Redesigning an antibody against a Shewanella lysozyme, step by step

The target is a lysozyme from the bacterium Shewanella hanedai, one of a family of enzymes that cut the bacterial cell wall. The sequence used here may be one domain of it.

Target sequence: MLIKHEGMVLKSYRCTAGKNTIGVGRNLDDAGISQEEALLLLANDIERLELRLTCRLPWIVKLPEPQQLVLLNMAFNLGVGGLLKFKNMLTALERQDIRSTQHEMLNSRWARQVGYRCDDLVKLVANKE

The site is mostly helical. Greasy side chains such as L42, I46, L69, L72 and F76 make up much of it, and the glutamates E50, E65 and E129 add negative charge. The binder is an antibody Fv, a heavy and a light variable domain, with residues numbered straight along each chain.

Starting antibody, heavy then light: VH: QVQLVQSGAEVKKPGASVKVSCKASGYTFDDFIISWVRQAPGQGIEWMGWIRPVNDNTNYAQKVQGRVTMTTDRSTSTAYMDLRSLRSDDTAVYYCARRPYLLYASGGDKYGMDVWGQGTTVTVSS VL: DVVMTQSPLSLPVTLGQPASISCRSSQSVEYLYGINMLNWFQQRPGQSPRRLIYKGSNRASGVPDRFSGSGSGTDFTLKISRVEAEDVGFYYCMQRSLSTMTFGGGTKVEIK

Predicted starting complex, target first:
């Protein structure tokens, strides 16, 4: 009944009172989202990301888990499209040229924007276990 | 259907060795890690190590380091766990289980379904 | 090594009532925003363990929706919303780091 009366809107909009609103009448400015809701959104977003990543880069399923995690972390930050622009890094990683992979990660605009996050991932990508 | 079938029960004396087999079927053997665990009578589950069939890389739990060797035979899709210098406290049910990767091919179980062998009872007694 | 501590060790529950099992790790098992390398297993009497929950909160295929996992970082909870007779057995949490796996000590769920 509430969905029939309030509607369901999957992108944010401003209601008649000028508040940012989404879903079934949820006022984001005043109510926001709960921690449980945020974690649900994150789980859904990661699941969609995993699917897109393995679809676009099917060879990554053969990588050691540390390297898979590096790609997931980067894709979560950059989007899959952003990660795909790292062509030299991805080519190097596919052939397991770790030194070149690390160089391409460090020599990027993304590295300057995220700071120590890139340093952590550069260390992790060398872990073949 | 996906399954792991283990070798039969073993009775051993202290100081002997045991080699447990784990035959996989119904999936691509190289796409999953094989983990070995054990459960002593009335006790919890203890991890022993894992092996990656694609390249035979292993990692062993510190408690059994030096006494265990894990191997695979990719032509028969079979994993092996060889535990040496047996002691009475090695008496347990030994399980193999496939461990999903964080990411894996669509040909594997995309929900990361965990598959366990039926267990192999190893009894060490004098 | 990552130490996993479960509580309670024994959990007598009335049929149809909820059950809650806690698991705490000695260090964070979170490797990405929201990716917790934490699993829950059920072992019915005389059977091999089976996985109920992976990545902290995801139900494995074929697991009834009365089972749910929650938590992040170091503190995790398995809940059974309405305990059924078939839920009797042991429950284990397990963390998997990129190199090791560690199980909790287990929780025995039984009908009182």
């Amino acid at each position: 009944m509430l969905i029939k009366h309030e509607g369901m809107v999957l992108k944010s909009y401003r209601c008649t009172a000028g508040k940012n609103t989404i879903g079934v009448g949820r006022n984001l400015d005043d109510a926001g989202i709960s921690q449980e809701e945020a974690l649900l959104l994150l789980a859904n977003d990661i699941e969609r990301l995993e699917l897109r990543l393995t679809c676009r880069l099917p060879w990554i399923v053969k990588l050691p888990e540390p390297q898979q995690l590096v790609l997931l972390n980067m894709a979560f930050n950059l989007g899959v499209g952003g990660l795909l622009k790292f062509k030299n890094m991805l080519t190097a990683l596919e052939r397991q040229d770790i030194r070149s992979t690390q160089h391409e990660m460090l020599n990027s605009r993304w590295a300057r924007q995220v700071g120590y996050r890139c340093d952590d991932l550069v260390k992790l990508v060398a872990n073949k276990e | 259907q996906v399954q792991l079938v283990q070798s039969g029960a073993e009775v051993k004396k202290p100081g002997a060795s045991v080699k447990v087999s784990c035959k996989a079927s119904g999936y691509t053997f190289d796409d999953f890690i094989i983990s070995w665990v054990r459960q002593a009578p009335g006790q919890g589950i203890e991890w022993m190590g894992w092996i990656r069939p694609v390249n035979d890389n292993t990692n062993y739990a510190q408690k059994v380091q030096g006494r265990v060797t894990m191997t695979t035979d990719r032509s028969t899709s079979t994993a092996y766990m060889d535990l040496r210098s047996l002691r009475s406290d090695d008496t347990a049910v030994y399980y193999c289980a496939r461990r999903p990767y964080l990411l894996y091919a669509s040909g594997g179980d995309k929900y990361g379904m965990d598959v366990w062998g039926q267990g192999t009872t190893v009894t060490v007694s004098s | 090594d990552v130490v996993m501590t479960q509580s309670p060790l024994s959990l007598p529950v009335t049929l149809g009532q909820p059950a809650s099992i806690s698991c705490r790790s000695s260090q964070s098992v979170e490797y990405l925003y929201g990716i917790n390398m934490l699993n829950w297993f059920q072992q019915r009497p005389g059977q091999s363990p089976r996985r109920l929950i992976y990545k902290g909160s995801n139900r494995a295929s074929g697991v009834p929706d009365r089972f749910s996992g929650s938590g992040s970082g170091t503190d995790f909870t398995l809940k059974i919303s309405r305990v059924e007779a078939e839920d009797v057995g042991f429950y284990y949490c397990m963390q998997r780091s990129l190199s090791t796996m560690t199980f909790g000590g287990g929780t025995k769920v039984e009908i009182k």

Everything below, structures and outcomes alike, is a prediction model's opinion of the interface, not a laboratory measurement. Each step mutates the parent, meaning the best design so far. For the starting antibody, the model finds no placement on the target that it trusts.

How would you describe the impact of heavy D31I/Y101H on binding? Negative, most likely: the design is predicted to be worse, and the parent stays. D31I, in CDR-H1, swaps an acid for a greasy side chain, while Y101H, in CDR-H3, swaps a phenol for a smaller imidazole ring. Neither the old nor the new pose is trustworthy, so the contacts can't explain the drop or divide the blame.

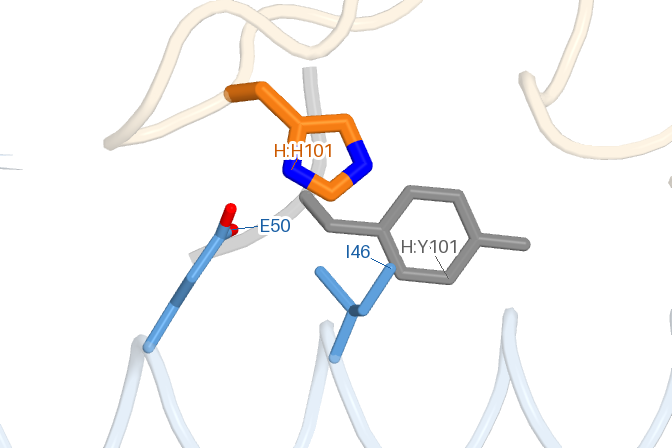
Heavy Y101H near the target's I46 and E50, with the old binder laid onto the new pose: old side chain gray, new one orange, target residues blue. Throughout, dashed lines are the polar contacts of just the one model drawn; some don't hold up in repeat predictions, and the text doesn't count them.

Does light L98R weaken binding? No, predicted binding looks about the same, and the parent is kept. The mutation puts a long, positively charged side chain in CDR-L3 where a greasy leucine was. That is a drastic change of chemistry, but with no reliable pose on either side of it, there is no contact to credit or blame.

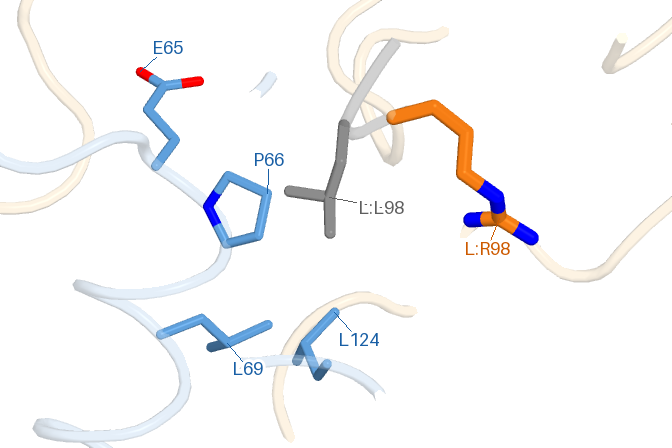
Light L98R, with the target's E65, P66, L69 and L124.

Does heavy P100T/L103F with light L98V weaken the interaction between the binder and the target? Yes, the model expects a weaker interaction, so the parent is unchanged. Two mutations sit in CDR-H3, where a rigid proline becomes threonine and a leucine becomes a bulkier phenylalanine. The third trims a leucine in CDR-L3. Again no pose is firm enough to say which one matters.

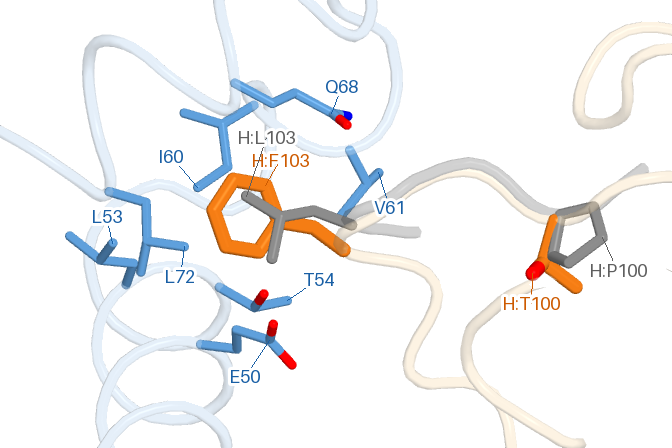
Heavy P100T and L103F, with the target's E50, L53, T54, I60, V61, Q68 and L72.

Can I order heavy I33F/Y101N without worrying about losing binding? Yes, binding is predicted to improve, and this design becomes the parent. The model now trusts its pose. F33, in CDR-H1, lies against the target's E65, and the side chain of N101, in CDR-H3, hydrogen-bonds to the backbone of V61. Asparagine's polar amide plausibly suits that exposed backbone, but the two mutations arrived together and can't be ranked.

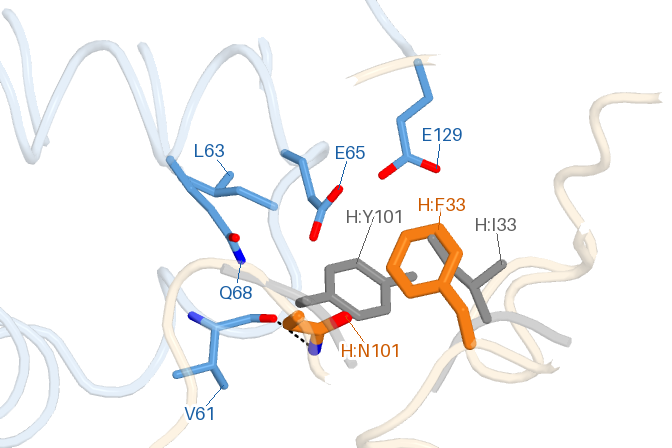
Heavy I33F and Y101N, with the target's V61, L63, E65, Q68 and E129.

How would you describe the impact of heavy Y104G on binding? Positive, most likely: the predicted ranking is better, and G104 joins the parent. In the old pose Y104, in CDR-H3, only grazes the target's T54. The glycine does little more, coming near V61. Perhaps a bulky ring that earns so little contact is better removed, though the contacts alone don't prove it.

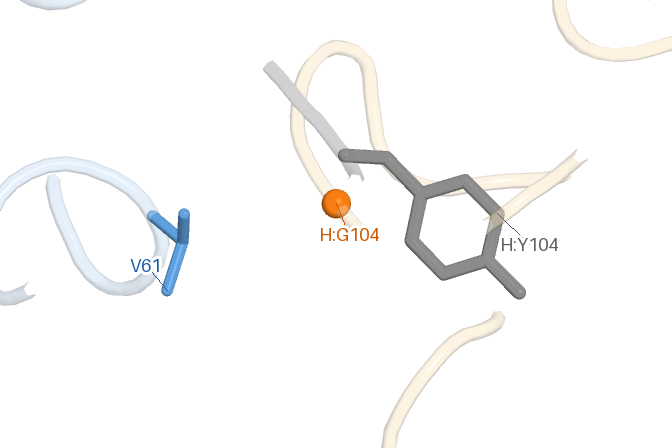
Heavy Y104G, with the target's V61.

Does heavy R52L/Y111F with light Y31F weaken binding? Yes, it is predicted to, and the parent stays. In CDR-H2, R52 pairs its charge with the target's E129, hydrogen-bonds to the backbone of V61, K62 and L63, and rests on K62. L52 touches L51 and T54 instead. Y111, in CDR-H3, gives up a hydrogen bond to E50, and F111 finds nothing steady. In CDR-L1, F31 keeps Y31's contact with L69 and adds I46 and L72. The likeliest cost is the arginine's charge, which leucine can't replace, but the whole pose shifts, so that is tentative.

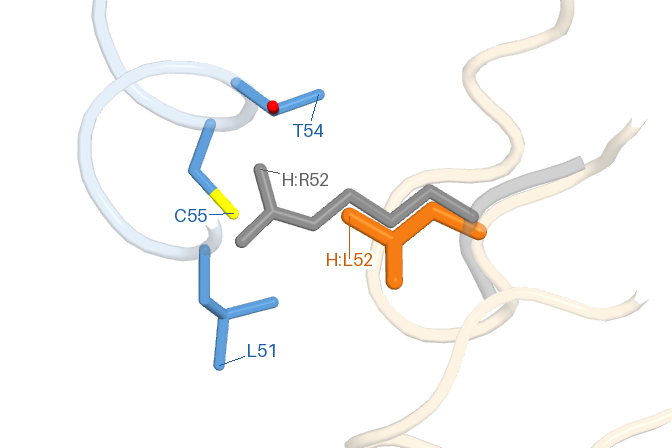
Heavy R52L, with the target's L51, T54 and C55 and the old binder laid onto the new pose.

Does heavy L103N with light Y33E weaken the interaction between the binder and the target? Yes, and by a large margin in the prediction; the parent is kept. L103, in CDR-H3, nestles among the target's E50, T54, I60, Q68 and L72. Y33, in CDR-L1, covers L42 and F76 and hydrogen-bonds to R117. With both replaced, the model no longer trusts any pose. A polar amide and a negative charge probably sit poorly against such greasy neighbors, though the pair can't be separated.

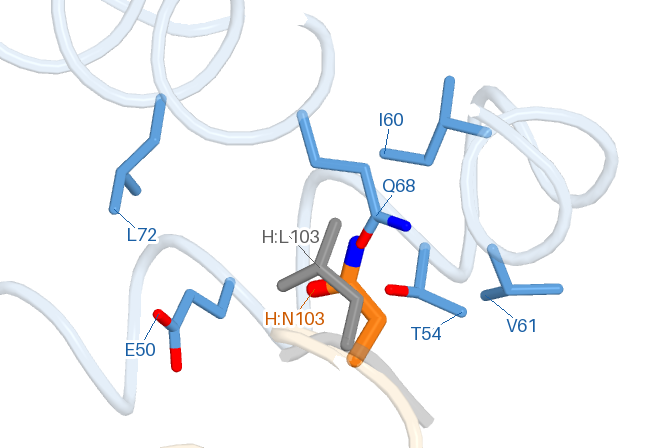
Heavy L103N, with the target's E50, T54, I60, V61, Q68 and L72.

Can I order heavy V54Y/P100G with light Y31F without worrying about losing binding? Yes, binding should improve according to the model, and all three mutations enter the parent. In CDR-H2, Y54 rests on the target's K62, as V54 did. In CDR-H3, G100 stays at the fringe of E65, as P100 did. In CDR-L1, F31 still covers L69. Elsewhere, heavy Y111 loses its hydrogen bond to E50. Tyrosine offers K62 a larger surface, which may help, but the contact list hardly changes and doesn't really account for the gain.

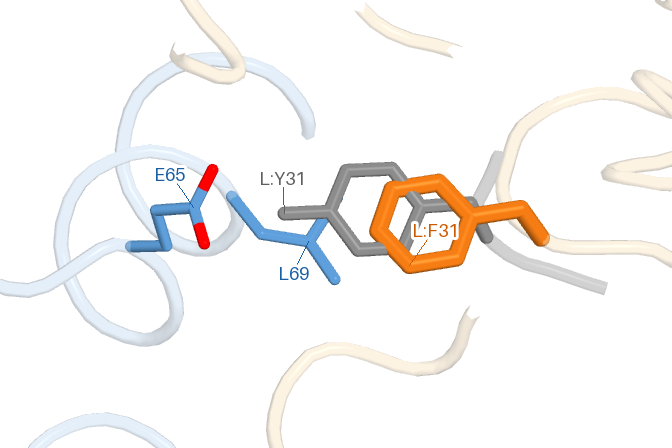
Light Y31F, with the target's E65 and L69.

How would you describe the impact of heavy L102R/L103T with light L98V on binding? Strongly negative, most likely, so the parent stays. In CDR-H3, R102 keeps L102's backbone hydrogen bond to the target's E65 and its contact with L69, but no longer covers Q68. T103 keeps a backbone hydrogen bond to Q68, adds a side-chain one and reaches L72, yet leaves E50 and I60. In CDR-L3, V98 holds P66 but drops E65 and L69. The extra hydrogen bond seems not to repay the lost greasy contact, though three mutations share the result.

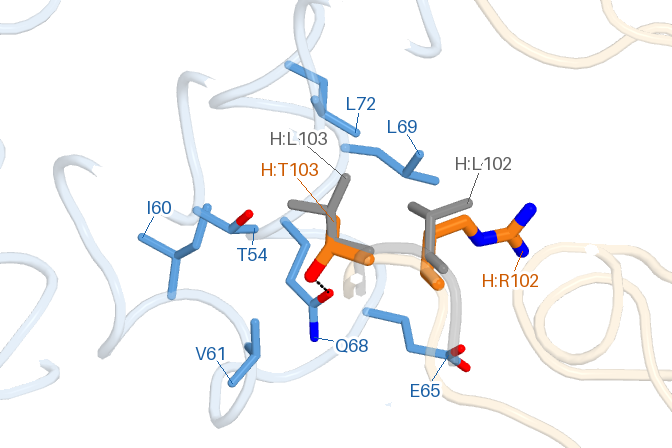
Heavy L102R and L103T, with the target's T54, I60, V61, E65, Q68, L69 and L72.

Does light L32D/Y33F/L98I weaken binding? No, predicted binding is about the same, and the parent is kept. In CDR-L1, L32 touches the target's L72 and N73, while D32 makes a hydrogen bond to N73 instead. F33 trades Y33's contact with L42 for I46, L72, N73 and F76. In CDR-L3, I98 covers the same E65, P66 and L69 as L98. The greasy contact gained at 33 may offset what is lost at 32.

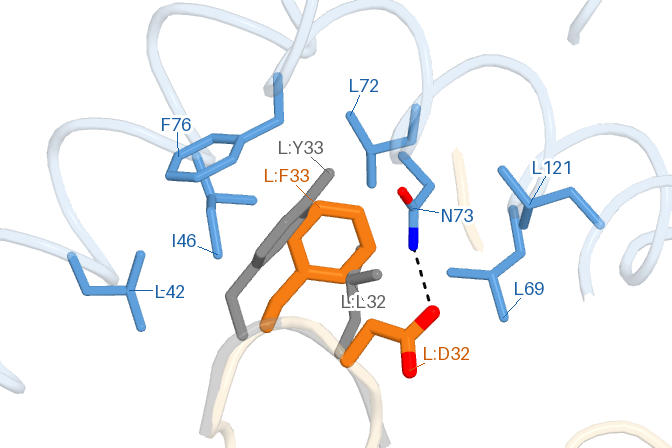
Light L32D and Y33F, with the target's L42, I46, L69, L72, N73, F76 and L121.

Does heavy K110R with light L32F/M101I weaken the interaction between the binder and the target? No, the interaction is predicted to tighten, and this design becomes the parent. In CDR-H3, R110 keeps K110's salt bridge to the target's E50. In CDR-L1, F32 holds on to L72 and N73 and adds I46 and F76. In CDR-L3, residue 101 has no steady contact before or after. Elsewhere, heavy F33 gains E129, while light I35 lets go of I46 and light L98 of L69. The broad aromatic ring at 32 plausibly suits this greasy patch, but it shares the credit here.

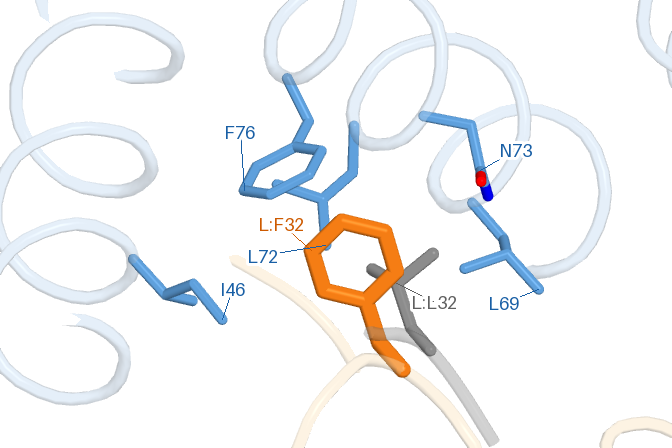
Light L32F, with the target's I46, L69, L72, N73 and F76.

Can I order heavy N55G/L102W with light R96L without worrying about losing binding? No, binding is predicted to drop sharply, and the parent stays. N55, in CDR-H2, only skirts the target's E129. L102, in CDR-H3, covers E65, Q68 and L69 and has its backbone hydrogen bond to E65. R96, in CDR-L3, forms a salt bridge with E65. After the mutations no pose is trusted. Leucine can't replace R96's charge, and tryptophan may be too large for 102, but the step doesn't separate them.

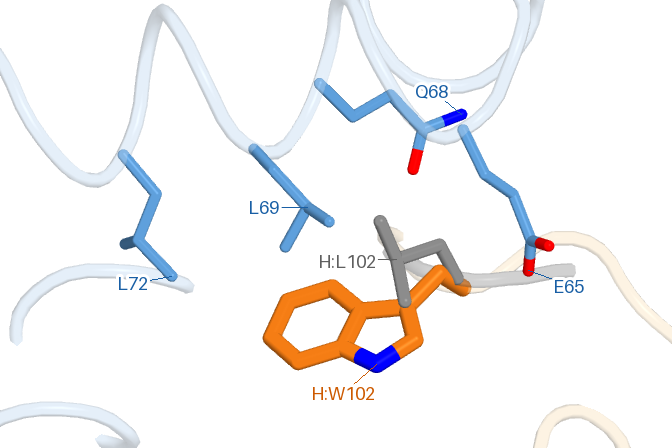
Heavy L102W, with the target's E65, Q68, L69 and L72.

How would you describe the impact of heavy F32Y on binding? Negligible, most likely, and the parent is kept. This CDR-H1 residue has no steady contact with the target as phenylalanine or as tyrosine, so an added hydroxyl has little to act on. The one difference is at a distance: light Y33 loses its contact with the target's L42, with no visible effect on the ranking.

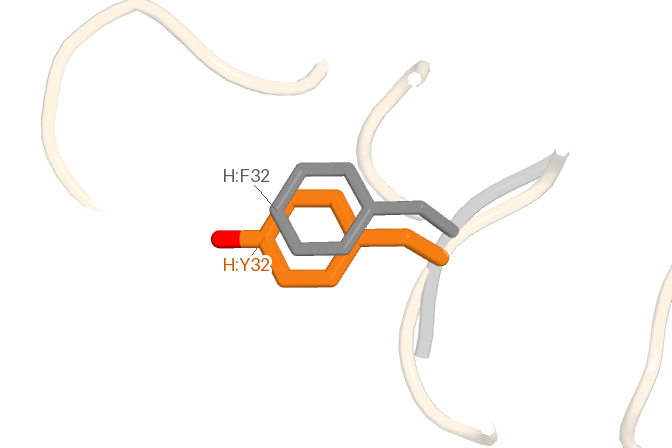
Heavy F32Y, with no target residue close enough to be drawn.

Does heavy L102R, on its own, weaken binding? Yes, severely by the model's reckoning, and the parent stays. R102 keeps the backbone hydrogen bond to the target's E65 and still touches E65 and L69, but its contact with Q68 goes. Around it, heavy F33 and light L98 both lose E65. An arginine beside a glutamate sounds attractive, yet the long, charged side chain seems to fit this spot less well than compact, greasy leucine. With a single mutation, the blame is clear.

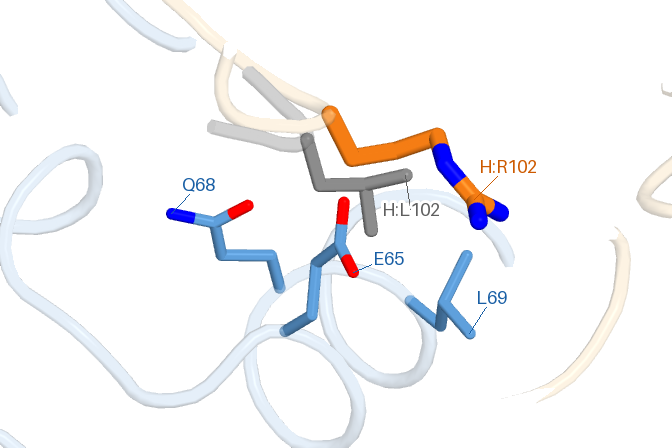
Heavy L102R, with the target's E65, Q68 and L69.

Does light F32L weaken the interaction between the binder and the target? Yes, a weaker interaction is predicted, so F32 remains in the parent. The phenylalanine covers the target's I46, L72, N73 and F76, and the leucine reaches only L72. Light I35 picks up I46 again, which evidently doesn't make up the difference. The smaller side chain probably leaves part of the greasy patch uncovered.

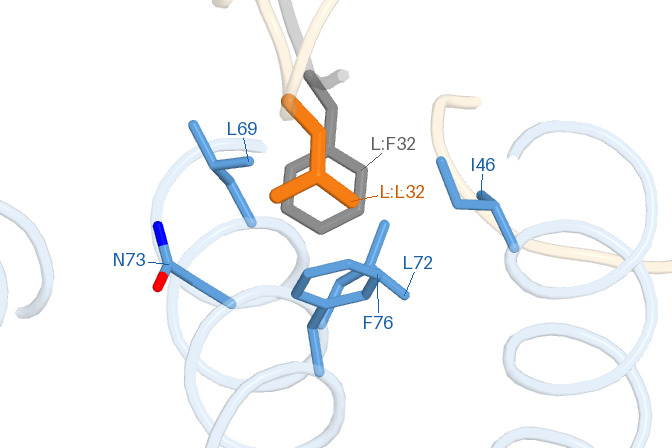
Light F32L, with the target's I46, L69, L72, N73 and F76.

Can I order heavy F33N/L102T/G104Y without worrying about losing binding? No, binding is predicted to fall far, and the parent stays. F33 lies against the target's E65 and E129, L102 covers E65, Q68 and L69, and G104 merely approaches T54 and V61. Once all three change, no pose is trusted. Two of the mutations swap greasy side chains for smaller polar ones, a likely cost, but the shares can't be told apart.

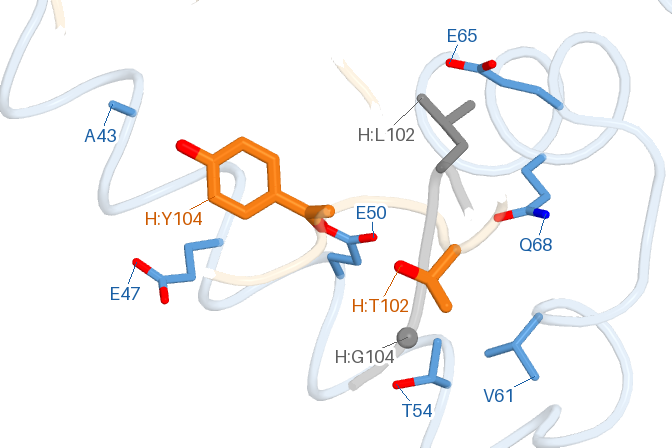
Heavy L102T and G104Y, with the target's A43, E47, E50, T54, V61, E65 and Q68.

The overall best is therefore the design that gained heavy K110R and light L32F/M101I. It is predicted to be far better than the start, with a pose the model trusts.

Best design, heavy then light: VH: QVQLVQSGAEVKKPGASVKVSCKASGYTFDDFFISWVRQAPGQGIEWMGWIRPYNDNTNYAQKVQGRVTMTTDRSTSTAYMDLRSLRSDDTAVYYCARRGNLLGASGGDRYGMDVWGQGTTVTVSS VL: DVVMTQSPLSLPVTLGQPASISCRSSQSVEFFYGINMLNWFQQRPGQSPRRLIYKGSNRASGVPDRFSGSGSGTDFTLKISRVEAEDVGFYYCMQRSLSTITFGGGTKVEIK

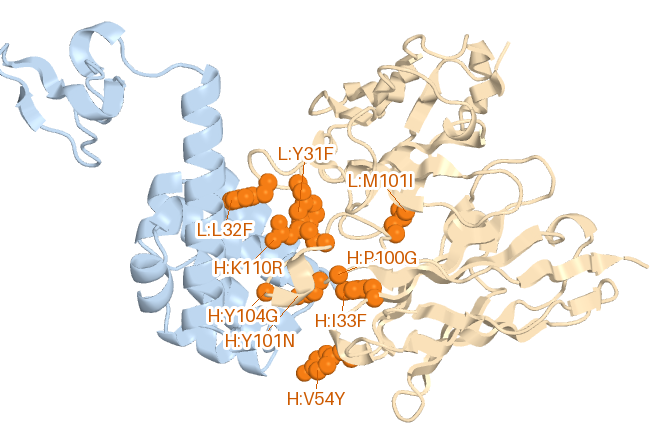
The whole complex, target pale blue and binder pale orange, with side chains that differ from the start as orange spheres.

What does this target want from a binder? The predictions favor a greasy core in CDR-H3. Heavy L102 is the clearest case: arginine alone is sharply worse, and tryptophan and threonine appear only in steps that fall just as far. Heavy L103 looks similar, since phenylalanine, asparagine and threonine all appear in losing steps, though never alone. Light 32 favors phenylalanine over leucine, and light 33 seems to want an aromatic ring, with glutamate present in one steep loss. Light 98 appears to accept isoleucine.

Around that core, the predictions favor positive charge facing the glutamates: heavy R52 toward E129, light R96 toward E65 and heavy R110 toward E50. Losing the first two coincides with worse designs, but always in company. Heavy F33 and N101 arrive together with the first trusted pose, so they look worth keeping as a pair. Heavy 104 favors glycine over tyrosine.

What to avoid, then, is charge at heavy 102, polar side chains at heavy 103, and bulk at heavy 104 that earns little contact.